# Shaping a nanobody against a winged helix-turn-helix protein

The target, a winged helix-turn-helix domain-containing protein from Nitrososphaerota incertae sedis: MVDKETERRIIQIIKEYNTTSNGITKTEVARIFAERWSTSYTTIWDYIFDLIEIGKIELRKTKKKQSRLFLPE

The starting binder, a 118-residue nanobody: QVKLEESGGGLVQAGGSLRLSCAASGRTDSIWMTGWFRQTPGKERELVAAIDYNNNDTHYADSVKGRFTISRDNAKSTVYLQMNSLKPEDTAVYYCAAYGDSDRKFYWGPGTQVTVSS

Predicted complex (target, then binder):
């Protein structure tokens, strides 16, 4: 389960990178979050998967056969 | 619809190895990511390993890096978790979960018990 502040922080990172419609990889979100808030990398991956499961963020395939995170439309 | 069944759990001595299997059936061509999670009584479920089918990109929890390997057999719609150098702390129910395009949410298996004795 992800607390509201952690959810907000992850969504903000994704929003910063979605302005170009390219999305951001799971690994990059985790790296940025860990850097900004000194959180363990493993913990961030758990948060990302929890948010995908409850539908707050989406993982989509891109044209380059990469998976990237987006906000739901 | 996707149905998942885990297998390969059981009792093993510390230092030993097990290989878990997650067999998918149904609309398996829409699945493109699978993760292994584990849960002990009284604790929250935690991610162990995940594999993204697009690039075979993998992720591991820090507690299992170097000991566990996630892998995939495209032909059999099966994902494996090879668990080496097992510790009593690895004792848990292990769940696989699959993610795909049609539902954009995880499908979960019923779980398989792994018990590591000292």
């Amino acid at each position: 389960m992800v607390d509201k502040e952690t959810e907000r922080r992850i969504i903000q990172i994704i929003k910063e990178y979605n302005t170009t419609s390219n999305g951001i990889t799971k690994t990059e979100v985790a790296r940025i979050f860990a850097e900004r808030w000194s959180t363990s990398y493993t913990t961030i991956w758990d948060y990302i998967f929890d948010l995908i499961e409850i539908g707050k963020i989406e993982l989509r395939k891109t044209k380059k056969k990469q998976s990237r995170l987006f906000l739901p439309e | 619809q996707v149905k998942l069944e885990e297998s390969g759990g059981g009792l093993v001595q510390a230092g030993g190895s097990l290989r878990l299997s997650c067999a998918a059936s149904g609309r398996t061509d829409s699945i493109w990511m699978t993760g292994w999670f584990r849960q002990t009584p009284g604790k929250e479920r935690e991610l162990v390993a995940a594999i993204d089918y697009n690039n075979n990109d993998t992720h591991y929890a820090d507690s299992v890096k170097g000991r566990f390997t996630i892998s995939r057999d495209n032909a059999k719609s099966t994902v494996y978790l090879q668990m080496n150098s097992l510790k009593p702390e690895d004792t848990a129910v292990y769940y696989c979960a699959a993610y795909g395009d049609s539902d954009r949410k995880f499908y979960w298996g019923p779980g398989t018990q792994v018990t590591v004795s000292s």

The target's site combines helical residues, including Lys26, Trp45, Phe49, Ile52 and Glu53, with strands bearing Glu58 to Lys61 and Lys65 to Ser67. Each chain is numbered sequentially, without an antibody scheme. All structures and outcomes here are computed predictions, not experimental findings. Each round applies one or more swaps to the incumbent, the best design so far.

## 1. N55P/D101M

Does N55P/D101M raise, lower or preserve binding to the target?

Prediction: It lowers binding, so the starting design stays. The binder's Asn55 (CDR2) only grazes target Lys65 and Gln66, as its Asp101 (CDR3) does target Lys61. The variant cannot be placed reliably, so contacts cannot explain the decline.

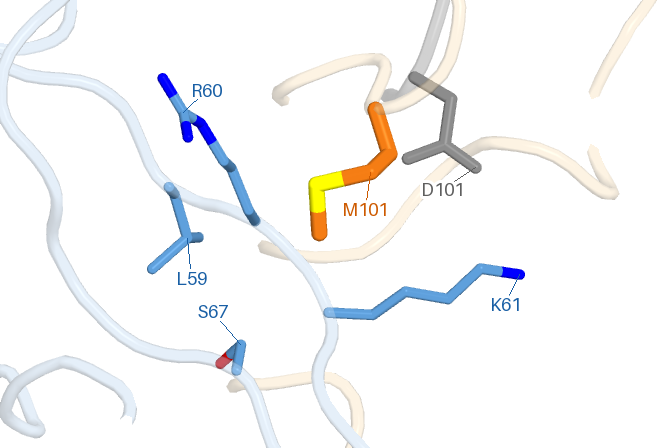
D101M beside target Leu59, Arg60, Lys61 and Ser67, with the old side chain gray, the new one orange and target residues blue. Throughout, dashed lines are the polar contacts of just the one model drawn; the text goes by what most predictions agree on, which may be fewer bonds.

## 2. K105Y

Does K105Y leave the nanobody binding better or worse than the incumbent?

Prediction: Worse, and the swap is dropped. Lys105, in CDR3, has no lasting contact with the target, and the tyrosine version yields no trustworthy bound structure. The cause remains open.

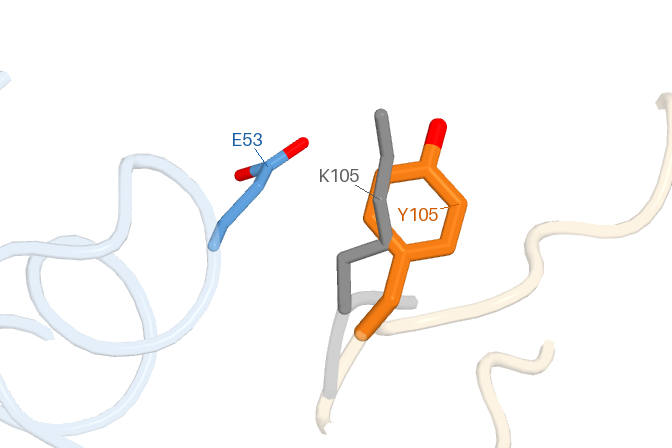
K105Y shown with target Glu53.

## 3. W32I

How would you characterise the impact of W32I on the bound state?

Prediction: The bound state is stabilised, and W32I is kept. Trp32, in CDR1, lies against target Leu59, Arg60, Lys61 and Ser67; isoleucine retains all but Ser67. Target Lys61 loses its contact with binder Asn54 but gains one with binder Asp101, which hydrogen-bonds to its backbone. A smaller hydrophobic side chain may let CDR3 settle against this strand.

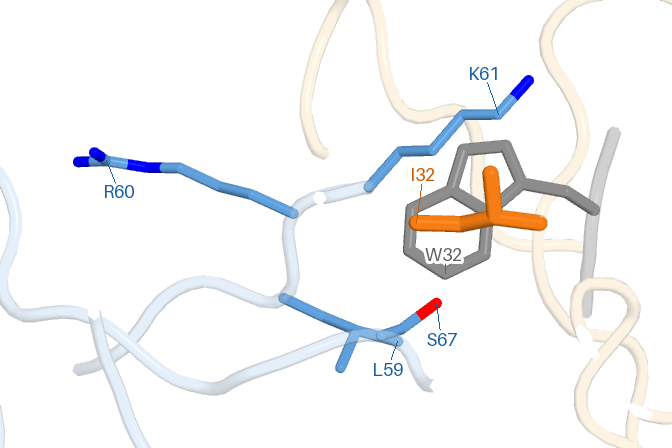
W32I beside target Leu59, Arg60, Lys61 and Ser67.

## 4. N54V

Compared with the incumbent, does the N54V version have improved binding?

Prediction: Yes, binding improves, and N54V carries forward. Asn54, in CDR2, hydrogen-bonds to target Ser67 and the backbone of target Lys65. Valine gives up those bonds and nestles among target Lys61, Lys65, Gln66 and Ser67. Binder Asn55 now bonds to the Ser67 backbone, while binder Ile32 loses touch with target Arg60 and Lys61. Valine plausibly suits the hydrocarbon stems of the lysines and glutamine.

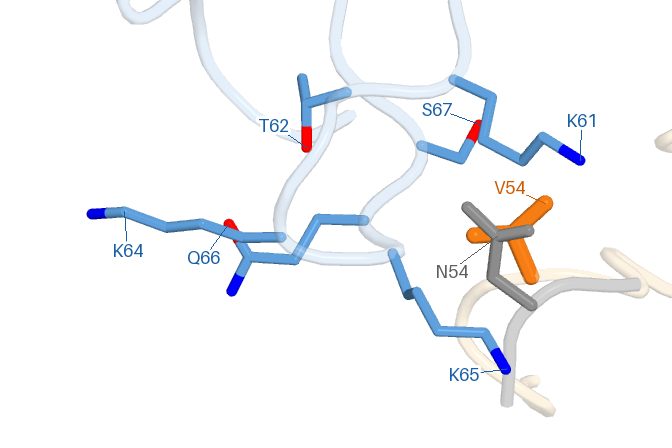
N54V among target residues including Lys61, Lys65, Gln66 and Ser67.

## 5. N55D/F106L

Does N55D/F106L raise, lower or preserve binding?

Prediction: It raises binding greatly, and both swaps are kept. In CDR2, Asp55 exchanges asparagine's hold on target Ser67 for a salt bridge with target Lys26. In CDR3, Phe106 meets target Ile52 and Glu53, whereas leucine meets Phe49 and Glu53. Binder Met33 also reaches target Trp45, and binder Leu47 reaches target Asp46, although contacts with target Thr42 disappear. Charge pairing and a closer fit to the helix may both help; this round cannot separate them.

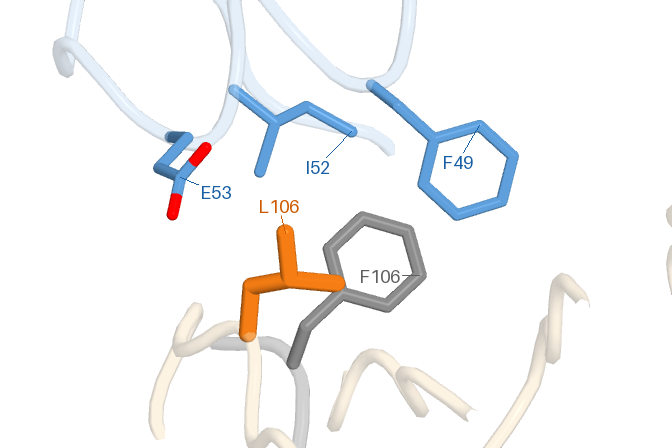
F106L beside target Phe49, Ile52 and Glu53.

## 6. D29E/M33L/D57S/R104K

Does D29E/M33L/D57S/R104K leave binding better or worse than the incumbent's?

Prediction: Better, and all four swaps carry forward. In CDR1, position 29 makes no steady contact either way, and Leu33 keeps methionine's hydrophobic partners, target Trp45, Phe49 and Leu59. Ser57, in CDR2, still touches target Trp45, now without a charge. Lys104, in CDR3, stays against target Glu58 but loses arginine's salt bridge to it; it also stops touching target Arg60, whose like charge remains near. These contacts do not clearly explain the gain.

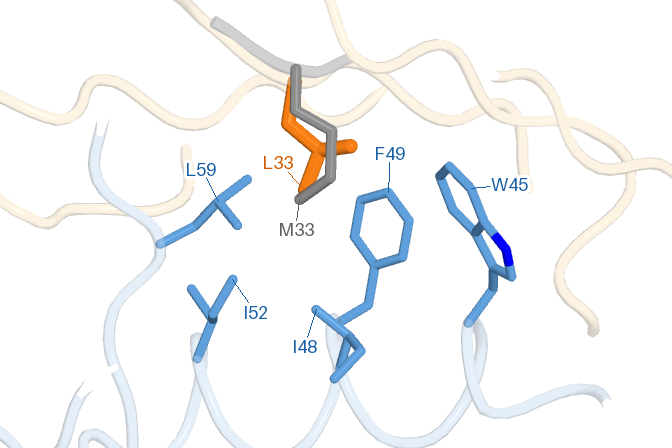
M33L beside target Trp45, Ile48, Phe49, Ile52 and Leu59.

## 7. I32V/S57Y/Y99T/L106I

What impact does I32V/S57Y/Y99T/L106I have on the bound state?

Prediction: It is strongly destabilised, so the incumbent stands. Tyr99, in CDR3, covers target Ile52 and Leu59 and hydrogen-bonds to the latter's backbone; threonine scarcely reaches Ile52. Binder Val32 trades target Arg60 for Lys61, binder Tyr57 stays on target Trp45, and binder Ile106 adds target Ile52. Binder Asp55 loses its bridge to target Lys26. Removing Tyr99 is a plausible cause, though it is not isolated.

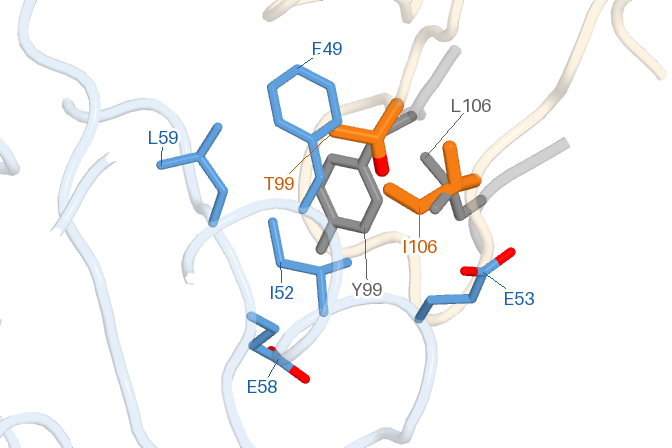
L106I and Y99T beside target Phe49, Ile52, Glu53, Glu58 and Leu59.

## 8. T58Y

Does the T58Y version improve on the incumbent's binding?

Prediction: No, binding is on a par, and Thr58 stays. Both side chains at this CDR2 position merely brush target Trp45, which probably explains why the added ring matters so little.

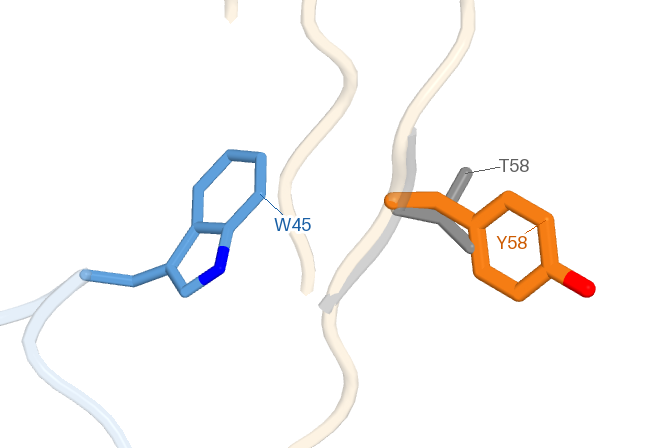
T58Y shown with target Trp45.

## 9. T34Y/D55R

Does T34Y/D55R raise, lower or preserve binding?

Prediction: It lowers binding sharply, and neither swap is kept. Binder Arg55 rests against target Gln66 in place of aspartate's salt bridge to target Lys26. In CDR1, Tyr34 loses threonine's faint contact with target Phe49, and Leu33 leaves target Trp45. Reversing the charge near a lysine is probably costly, but Tyr34 may contribute too.

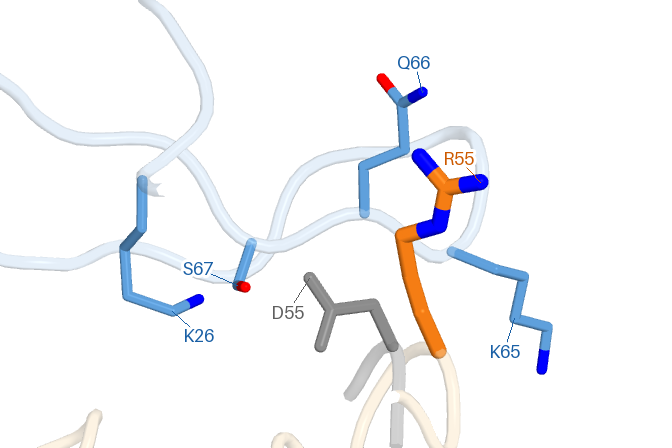
D55R beside target Lys26, Lys65, Gln66 and Ser67.

## 10. L33I/V54P/H59R/K104S

Is binding better or worse than the incumbent's with L33I/V54P/H59R/K104S?

Prediction: Much worse, so the set is discarded. Binder Ile33 keeps target Phe49 but exchanges Trp45 and Leu59 for Lys26, while binder Pro54 trades target Ser67 for Lys65. Arg59 (CDR2) and Ser104 (CDR3) retain target Trp45 and Glu58, respectively. The bridge from binder Asp55 to target Lys26 breaks. Altered branching at 33 or a stiffer CDR2 could be responsible.

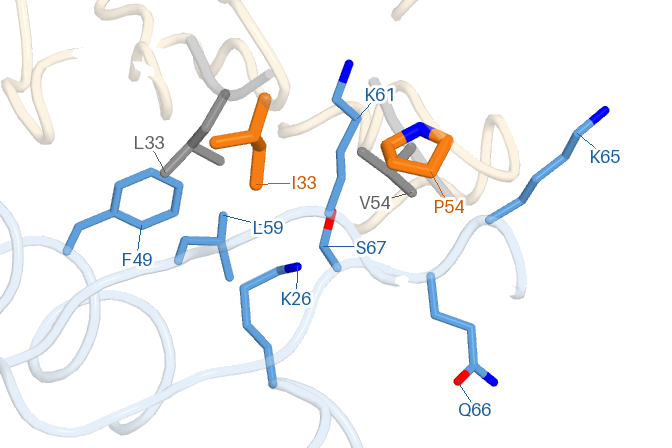
V54P and L33I among target residues including Lys26, Phe49, Leu59, Lys65 and Ser67.

## 11. T58V

How does T58V affect the bound state?

Prediction: It is essentially unaltered, and the incumbent remains. Valine replaces the hydroxyl of binder Thr58 with a methyl group and still only skims target Trp45. As with tyrosine, the position seems too peripheral to matter.

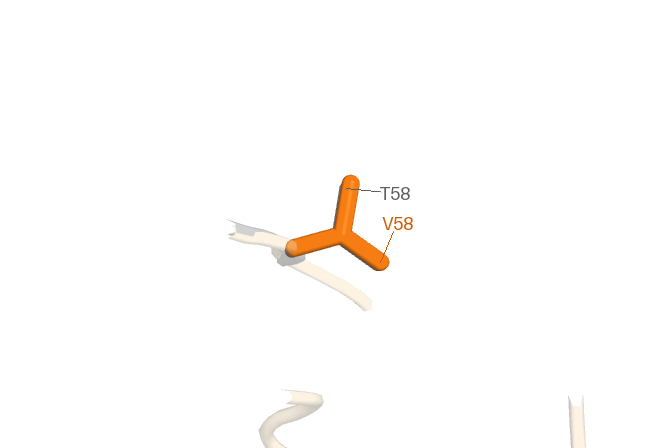
T58V, with no target residue close enough to be drawn.

## 12. I32W/L33M/T34M/K104R

Compared with the incumbent, does I32W/L33M/T34M/K104R improve binding?

Prediction: No, binding declines steeply, and nothing is kept. Three swaps restore starting residues: binder Trp32 regains target Lys61 and Ser67, binder Arg104 bridges to target Glu58 again, and binder Met33 misses target Trp45. The fourth, Met34, makes no steady contact. Binder Ala50 and Ser57 also leave target Trp45, suggesting that extra strand contacts cannot repay a poorer fit on the helix.

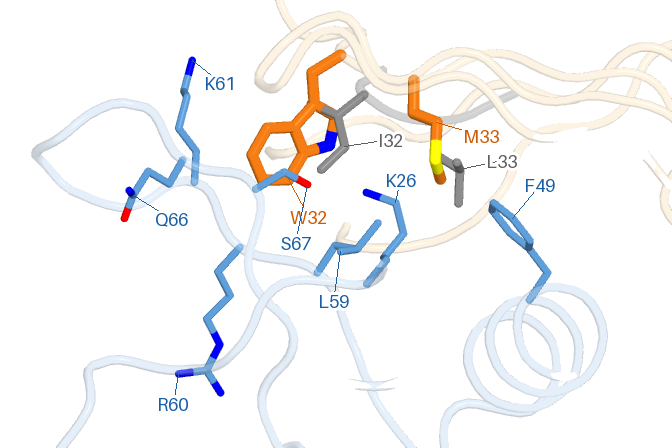
I32W and L33M among target residues including Phe49, Leu59, Arg60, Lys61 and Ser67.

## 13. I32F/T34I/A50E/L106F

Does I32F/T34I/A50E/L106F raise, lower or preserve binding?

Prediction: It lowers binding greatly, and the incumbent holds. Binder Phe32 leaves target Leu59 and Arg60 for Lys61, binder Ile34 has no steady partner, and binder Phe106 adds target Ile52. In CDR2, Ala50 fits against target Trp45 and Phe49, but glutamate keeps only Phe49. A charge on this aromatic patch is probably unfavourable, though four swaps leave the cause uncertain.

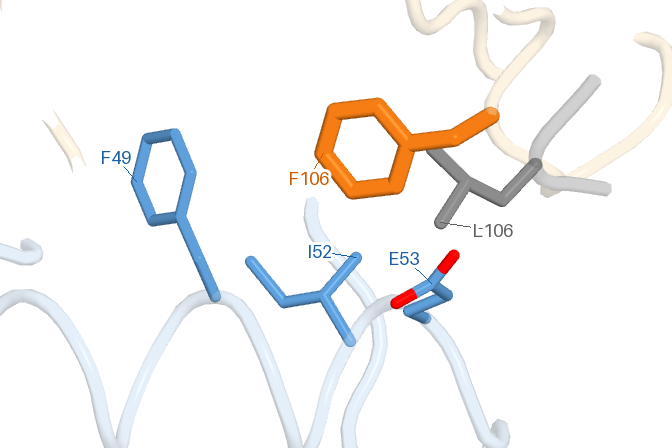
L106F beside target Phe49, Ile52 and Glu53.

## 14. D55Y

Does D55Y leave the nanobody binding better or worse than the incumbent?

Prediction: Far worse, so binder Asp55 stays. Tyrosine leans on target Lys65 but cannot form the salt bridge to target Lys26, and binder Leu33 and Ser57 both lose target Trp45. New polar contacts elsewhere apparently fail to compensate. This single swap supports the value of a negative charge here.

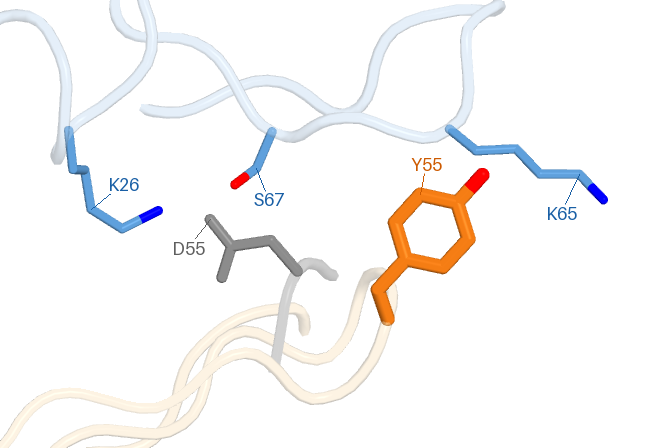
D55Y beside target Lys26, Lys65 and Ser67.

## 15. G35F

How would you characterise the effect of G35F on the bound state?

Prediction: It is strongly destabilised, and the swap is dropped. Gly35, in CDR1, hardly reaches target Phe49. Phenylalanine makes that contact, but binder Leu33, Ala50 and Ser57 all lose target Trp45. The added ring may wedge the surfaces apart.

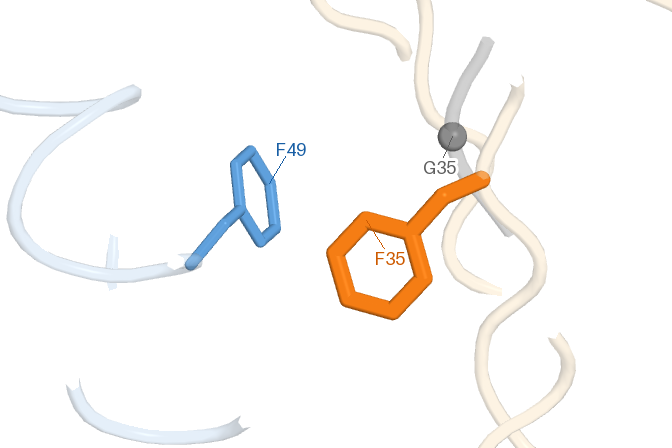
G35F beside target Phe49.

## 16. I32D

Does the I32D version have improved binding relative to the incumbent?

Prediction: No, binding declines, and binder Ile32 stays. Aspartate forms a salt bridge with target Lys61 but surrenders isoleucine's contacts with target Leu59 and Arg60, while binder Leu33 slips off target Trp45. Hydrophobic fit seems worth more here than a charge pair.

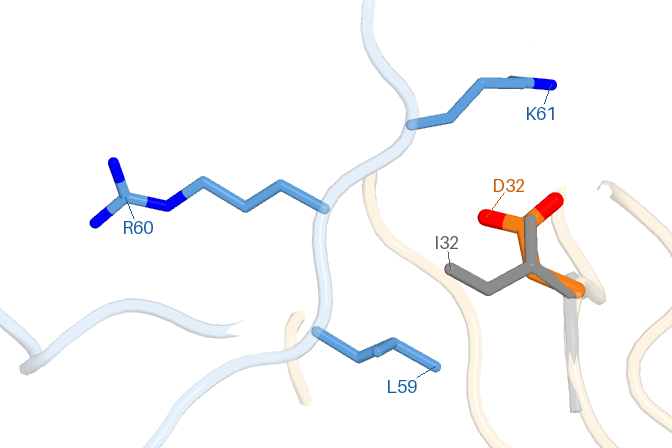
I32D beside target Leu59, Arg60 and Lys61.

## 17. D52Q

Does D52Q raise, lower or preserve binding?

Prediction: It lowers binding sharply and is not kept. Asp52, in CDR2, forms a salt bridge with target Lys26 and a hydrogen bond with target Ser67. The longer, neutral glutamine still touches target Trp45 and hydrogen-bonds to Lys26, but loses the charge pair and the Ser67 bond. Binder Val54 also leaves target Lys61 and Ser67. Both charge and length probably matter.

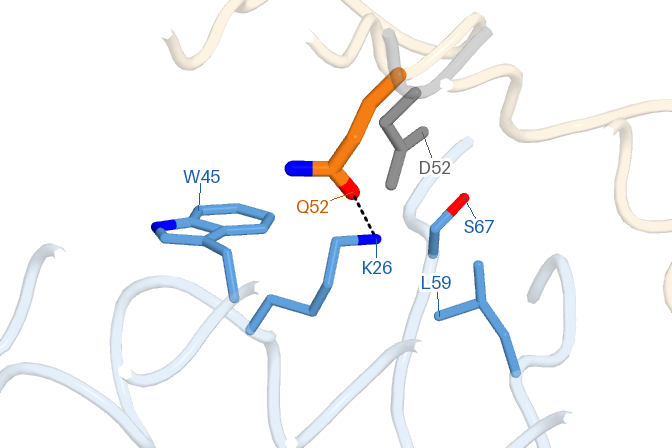
D52Q beside target Lys26, Trp45, Leu59 and Ser67.

## What this target wants

The overall best design, from round 6: QVKLEESGGGLVQAGGSLRLSCAASGRTESIILTGWFRQTPGKERELVAAIDYVDNSTHYADSVKGRFTISRDNAKSTVYLQMNSLKPEDTAVYYCAAYGDSDKKLYWGPGTQVTVSS

It carries D29E/W32I/M33L/N54V/N55D/D57S/R104K/F106L, has a confidently modelled interface and is predicted to bind far better than the start.

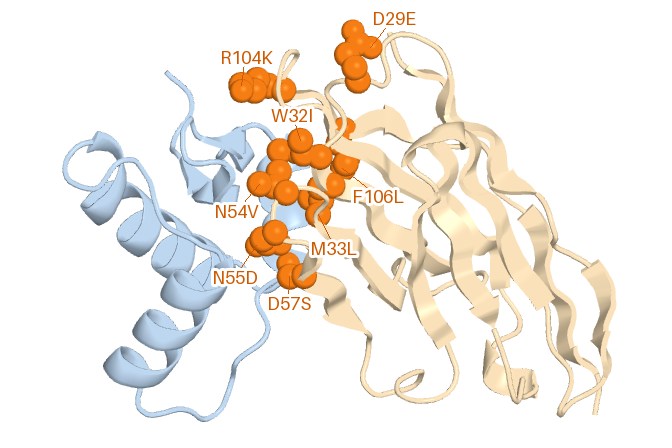
The whole final complex, target pale blue and binder pale orange, with side chains that differ from the start as orange spheres.

The predictions favour short acidic side chains at binder positions 52 and 55, both paired with target Lys26. Along the target's strands they favour modest hydrophobic residues, the binder's Ile32 and Val54. Single swaps support all four choices.

Around target Trp45 and Phe49, the favoured binder surface combines Leu33, Leu47 and Leu106 with small Gly35, Ala50 and Ser57, while binder Tyr99 spans target Ile52 and Leu59. Of these binder positions only 35 is tested alone, so the other preferences are less certain. Binder position 58 tolerates both replacements tried.

The predictions argue against removing either CDR2 aspartate, putting tryptophan or aspartate at binder position 32, or adding bulk at 35. A new contact tends to be a poor trade when the binder loses part of its hold on target Trp45.